Biochemist: The starting design is a 63-residue minibinder against the Toprim domain of recombination protein RecR from Anoxybacillus flavithermus.

Target: SIICVVQDPKDVIAMEKMKEYNGLYHVLHGAISPMEGIGPEDIKIAELLRRLQDETVQEVILATNPNIEGEATAMYISRLLKPTGVKITRIAHGLP

Starting design: MNHDFSKWTDRELLVRMYELIGKVMAKLREAANGGGARVVYSDEFNALIDEFVDLFDEFFRRR

Here is the predicted structure of the unmutated complex.
Amino acid sequence: SIICVVQDPKDVIAMEKMKEYNGLYHVLHGAISPMEGIGPEDIKIAELLRRLQDETVQEVILATNPNIEGEATAMYISRLLKPTGVKITRIAHGLP
Amino acid sequence: MNHDFSKWTDRELLVRMYELIGKVMAKLREAANGGGARVVYSDEFNALIDEFVDLFDEFFRRR
Repeated sequence: SIICVVQDPKDVIAMEKMKEYNGLYHVLHGAISPMEGIGPEDIKIAELLRRLQDETVQEVILATNPNIEGEATAMYISRLLKPTGVKITRIAHGLP
Repeated sequence: MNHDFSKWTDRELLVRMYELIGKVMAKLREAANGGGARVVYSDEFNALIDEFVDLFDEFFRRR
């Protein structure tokens, strides 16, 4: 399967409206912000890791928002998932 | 680990982290202008990402 990682539930709706993706979602419920002291333990990253161990996942699409915090989140998750060997891609421009 | 940030101040860690985020975003914009909607984080991105996460881990270790 493929999992699309987003920051909040409204992003799922936005992605569904594009009708270019038909797969599973993981909602982080936040984004990393070093300046604000928001780290990976403050959002649902651990839950993502557990899903990857419990499910057959072929690709993870990092679809966090196209801003500083969204990119920081994608960068962190990318490094964290690299040892698993799953294909990791990043949305290059914002959702709709 | 090839980077030792243990002697950097919190401010230095933050400044460099945000600089690296900016560099990655610029590269993504260039890739998007090349027509790609979805980008594999290549070796060029990986070096920036690795440095970012090393800074990140040190910054949050202190909390």

How does it sit?

Structural biologist: The structures are computed, and each change's effect is inferred from the modelled interface, not measured. Two binder helices cover a largely hydrophobic surface around target P34, I68, A72, M75 and Y76. Their connecting loop makes backbone hydrogen bonds with target R90 and A92, while binder D50 and D54 form salt bridges with target R79. This design is the reference until a candidate outranks it.

Biochemist: What does H3Y do? Binder H3 lies in the N-terminal loop, with no lasting target contact.

Structural biologist: Predicted affinity is about unchanged. Tyrosine also stays clear of the target. Binder R63 gains a hydrogen bond to the backbone of target G37, without evident benefit.

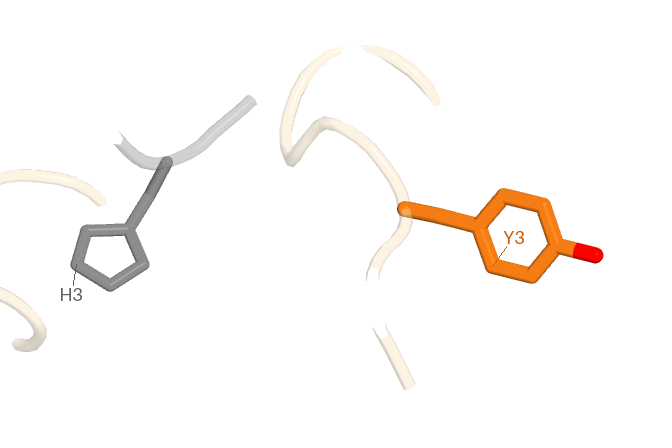
H3Y, with the old side chain gray and the new one orange; target residues, blue in close-ups, are too distant to appear. These views use one predicted model apiece and draw its polar contacts as dashes; some don't hold up in repeat predictions, and the text doesn't count them.

Biochemist: And A37S? This loop alanine rests against target H93 and shares a backbone hydrogen bond with target A92.

Structural biologist: Predicted affinity holds level. Serine loses the packing but keeps the bond, which needs no particular side chain.

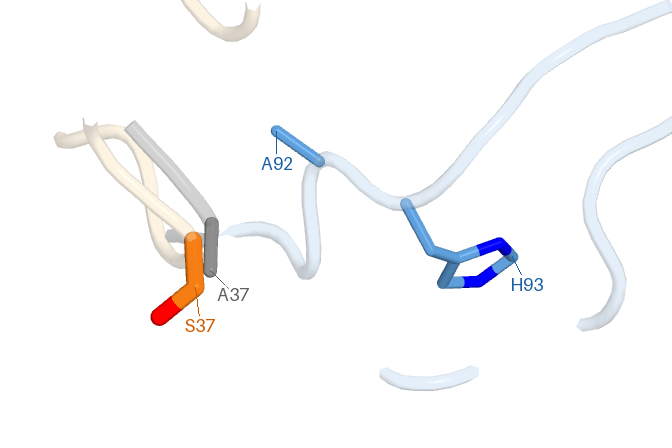
A37S beside target A92 and H93.

Biochemist: Y18H/A37T changes that alanine along with a first-helix tyrosine, which touches target P34, M35 and I68 and hydrogen-bonds to the M35 backbone.

Structural biologist: There is little difference in predicted affinity. Binder H18 touches only target M35, and T37 keeps the backbone bond. The tyrosine's other contacts seem dispensable, at least in this pairing.

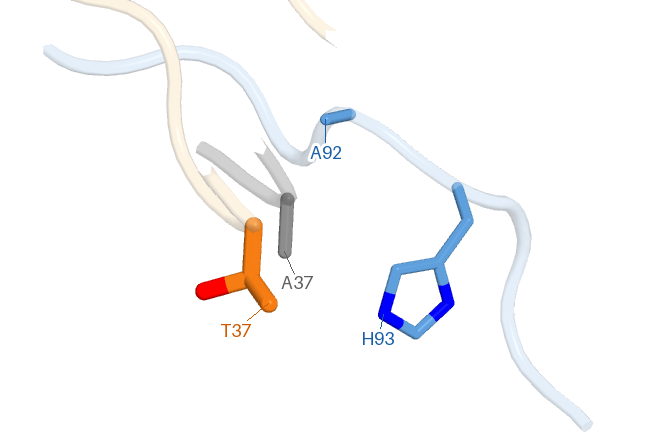
A37T with target A92 and H93.

Biochemist: What about I21K/V40Q? Binder I21, in the first helix, nestles against target I68, E71 and A72; the loop's V40 grazes target I88 and T89.

Structural biologist: Predicted affinity decreases sharply. K21 meets target I68, E71 and M75, Q40 reaches target K87, and binder Y18 and M25 lose contacts. Burying a charge in a mostly nonpolar patch is plausibly costly, though neither change is isolated.

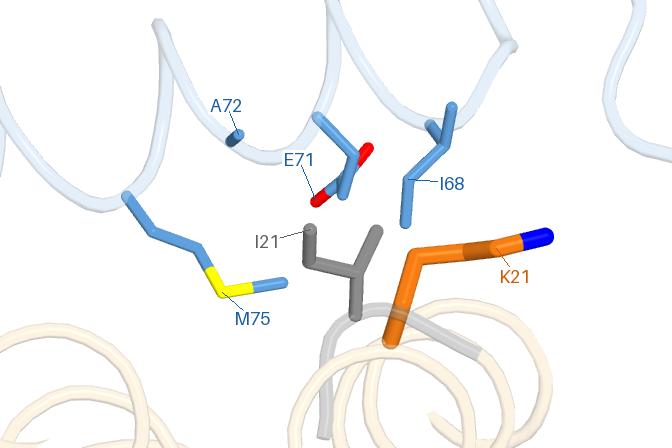
I21K among target I68, E71, A72 and M75.

Biochemist: A37P puts proline where alanine bonds to target A92. What follows?

Structural biologist: Predicted affinity stays much the same. Proline, lacking an amide hydrogen, loses the bond and only skims target I91, A92 and H93, suggesting that this bond contributes little.

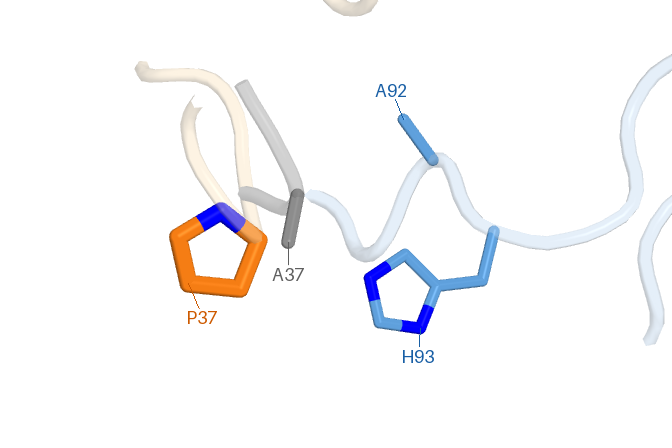
A37P next to target A92 and H93.

Biochemist: And L14V/V53R? First-helix L14 touches target P34, while second-helix V53 lies against target Y76 and R79.

Structural biologist: This pair brings a large decrease in predicted affinity. V14 merely brushes target M35, and binder F56 loses target P34. R53 keeps valine's neighbours but sets a positive charge beside target R79. Repulsion, lost packing or both could be responsible.

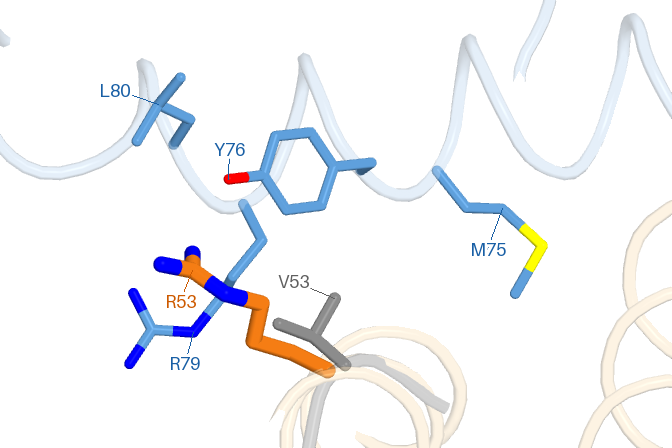
V53R with target M75, Y76, R79 and L80.

Biochemist: How about G36P, at a loop glycine just brushing target A92 and H93?

Structural biologist: It leaves predicted affinity about where it was. Proline grazes target A92, and the loop appears to tolerate its rigidity.

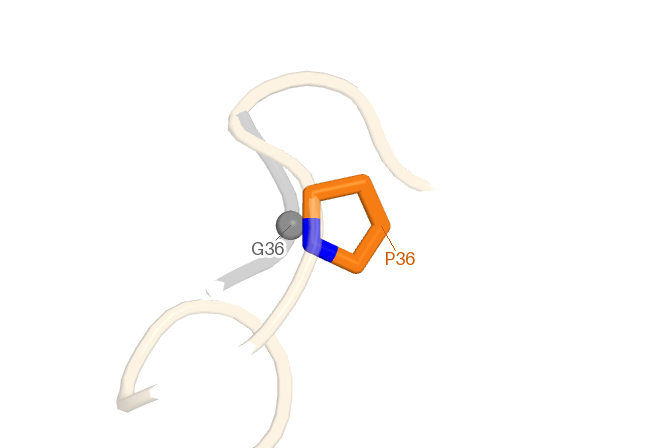
G36P, with no target residue near enough to draw.

Biochemist: F56L changes a second-helix phenylalanine that contacts target I32, P34, P40 and Y76.

Structural biologist: Predicted affinity increases, and this candidate becomes the reference. Leucine touches the same residues, so the contacts alone don't explain the gain. Its smaller, branched side chain may fit there more comfortably.

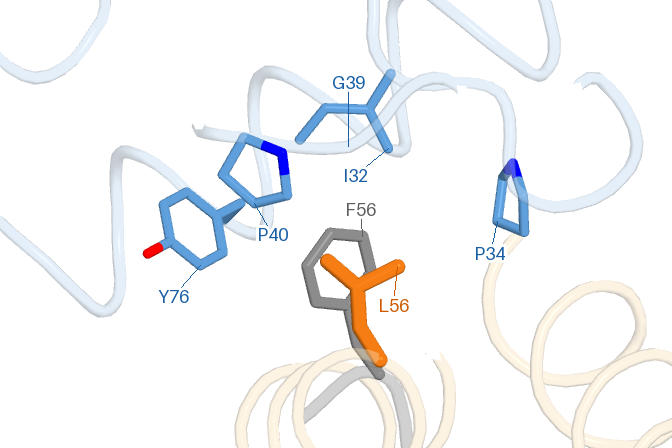
F56L among target I32, P34, P40 and Y76.

Biochemist: What of R38L/Y41W, in the loop? R38 forms a salt bridge with target E59 and touches target I61 and I91. Y41 hydrogen-bonds to target E71 and lies against target S78 and R90.

Structural biologist: Together they decrease predicted affinity. L38 retains only target I91. W41 adds packing against target A74 and M75 and a backbone bond with target I88, but loses the bond to E71. The added contacts may not repay the lost polar pairings.

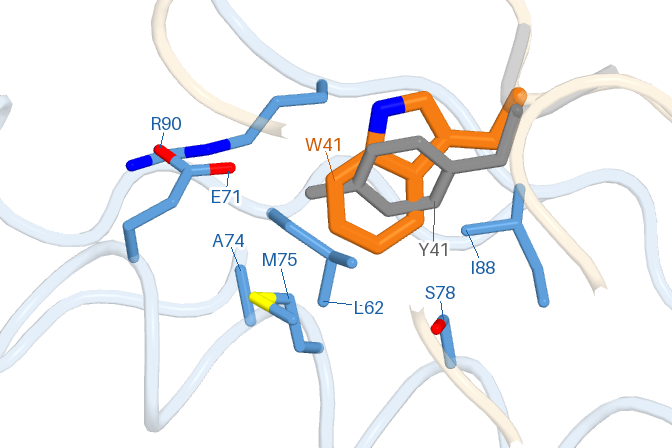
Y41W with target E71, A74, M75, S78, I88 and R90.

Biochemist: And F60W? This second-helix ring lies along the target loop at P34, G37, I38 and G39.

Structural biologist: Predicted affinity decreases. Tryptophan keeps the other contacts but loses target P34, perhaps because the larger ring cannot settle as closely.

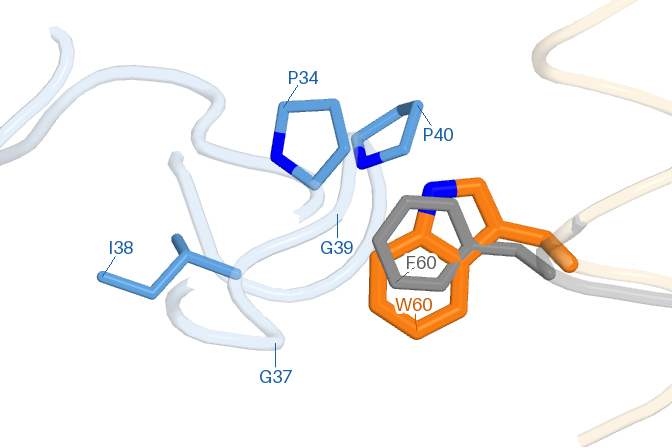
F60W beside target P34, G37, I38 and G39.

Biochemist: What does I21F do to the isoleucine's site on target I68, E71 and A72?

Structural biologist: It decreases predicted affinity. The ring trades target A72 for N67, and binder Y18 loses target P34 and M35. Extra bulk probably disturbs how the first helix sits.

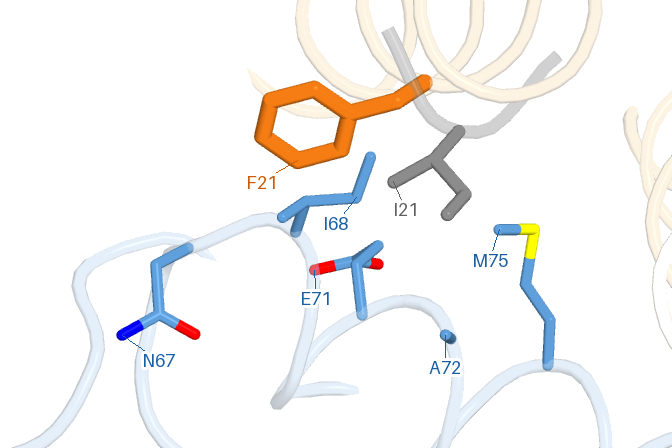
I21F among target N67, I68, E71 and A72.

Biochemist: L48M changes a second-helix leucine in glancing contact with target M75.

Structural biologist: Predicted affinity is essentially steady. Methionine is similarly hydrophobic and just as peripheral.

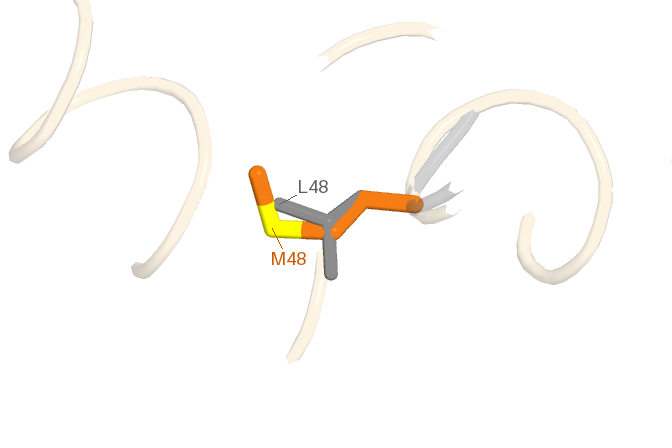
L48M, with no target residue within drawing range.

Biochemist: And F45M, on the same helix, where phenylalanine makes no consistent target contact?

Structural biologist: Here predicted affinity increases, so F45M joins F56L in the reference. Methionine makes no consistent contact either, leaving the gain unexplained by the interface. Packing within the binder is one possible cause.

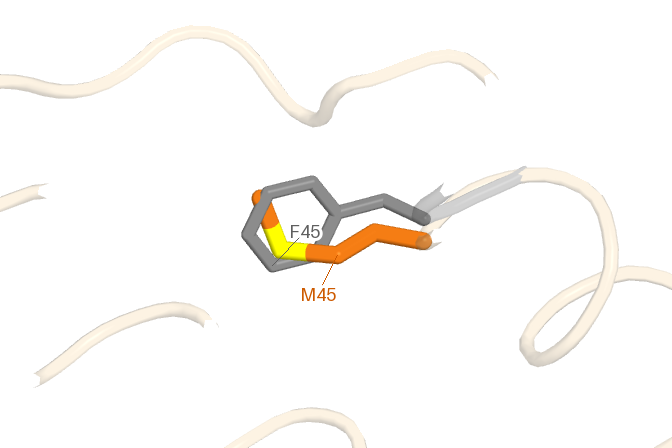
F45M, with no target residue close enough to show.

Biochemist: What about I21Y/R38H? I21 now touches target I68, E71, A72 and M75, and R38 still pairs with target E59.

Structural biologist: The result is a decrease in predicted affinity. Y21 trades target A72 and M75 for N67, and binder Y18 loses target P34 and M35. H38 touches target I61, T89 and I91 without a salt bridge. The resemblance to I21F suggests crowding, but either change could contribute.

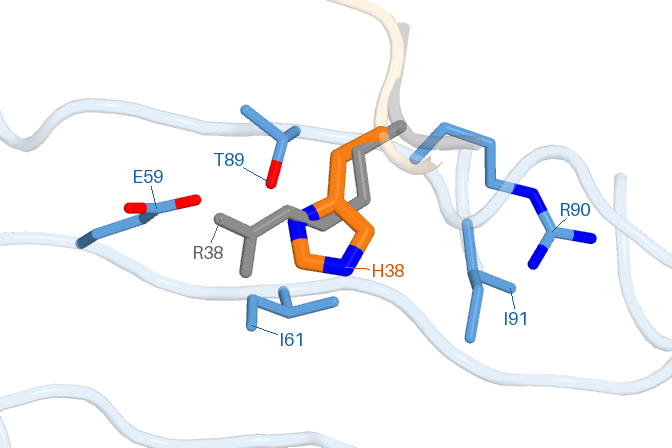
R38H with target E59, I61, T89 and I91.

Biochemist: K27L replaces a first-helix lysine that stays off the target. Does it matter?

Structural biologist: Predicted affinity hardly moves. Leucine stays off it too, so this charge seems unimportant.

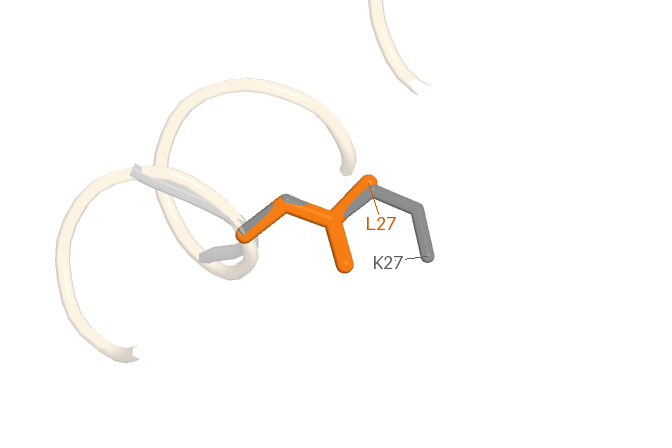
K27L, with no target residue near enough to appear.

Biochemist: And L14M/A32V, both in the first helix? L14 rests on target P34, and A32 skims target A92.

Structural biologist: No clear shift in predicted affinity appears. M14 moves to target M35, V32 remains marginal, and binder L56 loses target P34.

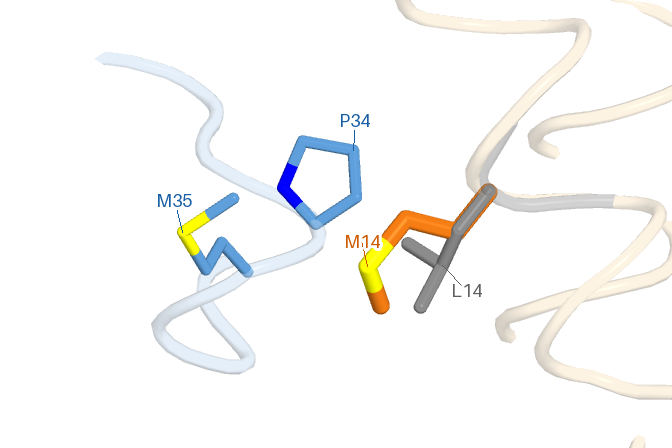
L14M, from L14M/A32V, beside target P34 and M35.

Biochemist: What about L14M alone, replacing that leucine on target P34?

Structural biologist: Predicted affinity is again level, with the same contact shifts. Methionine's reach to target M35 may offset the lost packing, and A32V appears neutral.

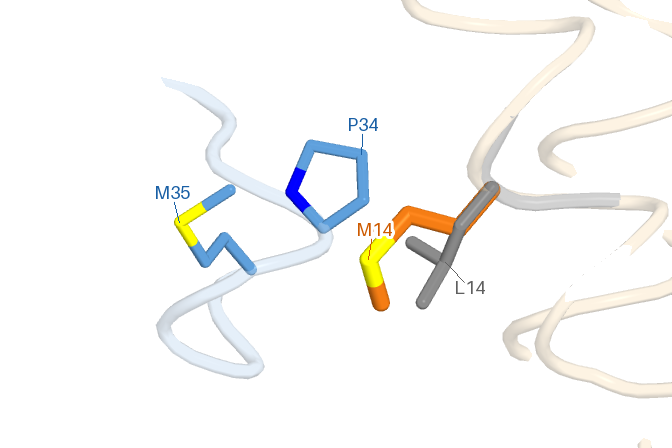
L14M alone with target P34 and M35.

Biochemist: F52R changes a second-helix ring lying over target A72 and M75.

Structural biologist: Predicted affinity decreases. Arginine keeps those neighbours, but its charge probably suits them poorly. Binder Y18 and I21 lose contacts, although binder D50 gains a salt bridge with target K82.

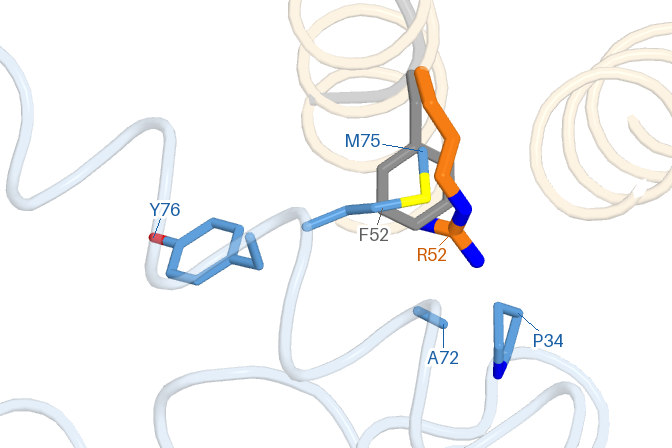
F52R with target P34, A72, M75 and Y76.

Biochemist: And G34R/L55A? Neither binder G34, in the first helix, nor L55, in the second, keeps contact with the target.

Structural biologist: Predicted affinity increases, and both changes enter the reference. Neither new residue engages the target. Binder A37 gains contact with target H93 while L56 loses target P34, which hardly explains the result. Arginine favors helices more than glycine does, but neither change can be credited alone.

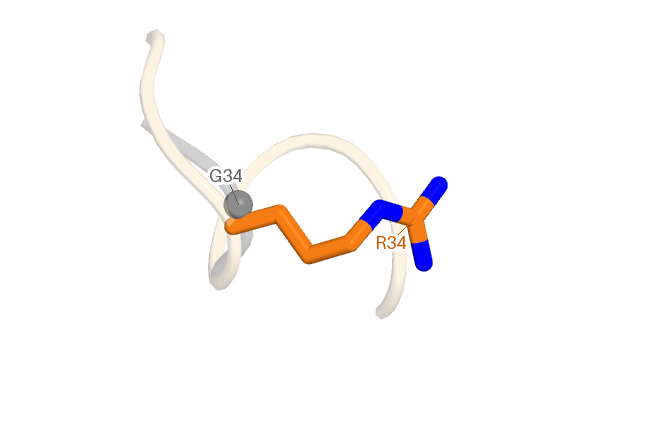
G34R, with no target residue close enough to draw.

Biochemist: Which design is best overall?

Structural biologist: The one carrying G34R/F45M/L55A/F56L, with a large increase in predicted affinity over the start and a confidently modelled interface.

Its sequence: MNHDFSKWTDRELLVRMYELIGKVMAKLREAANRGGARVVYSDEMNALIDEFVDALDEFFRRR

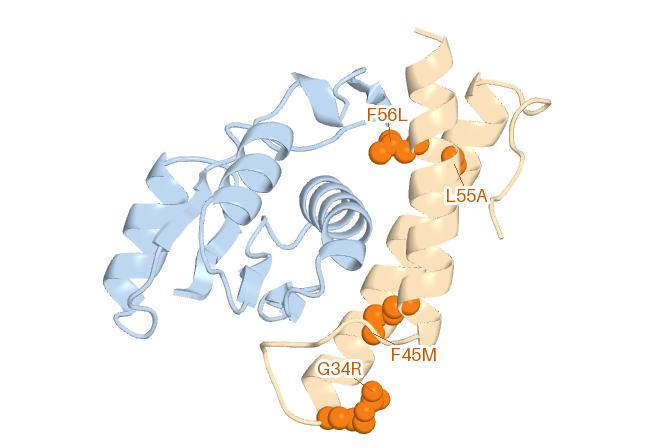
The final complex, target pale blue and binder pale orange, with G34R/F45M/L55A/F56L as orange spheres.

Biochemist: So what does this target want from a binder?

Structural biologist: The predictions favor well-fitted hydrophobic side chains: isoleucine at binder position 21 against target I68 and A72, phenylalanine at 52 over target M75, leucine at 56 beside target I32, P40 and Y76, and phenylalanine at 60 against target P34. Leucine or methionine serves at 14.

Around that core, the favored designs keep binder R38 paired with target E59, Y41 with target E71, and V53, D50 and D54 against target R79, though no candidate isolates their contributions. The predictions disfavor aromatic bulk at 21, tryptophan at 60, arginine at 52 and, less certainly, positive charge at 21 or 53. Binder positions 36 and 37 tolerate change, and positions off the interface, such as 45, can still increase predicted affinity.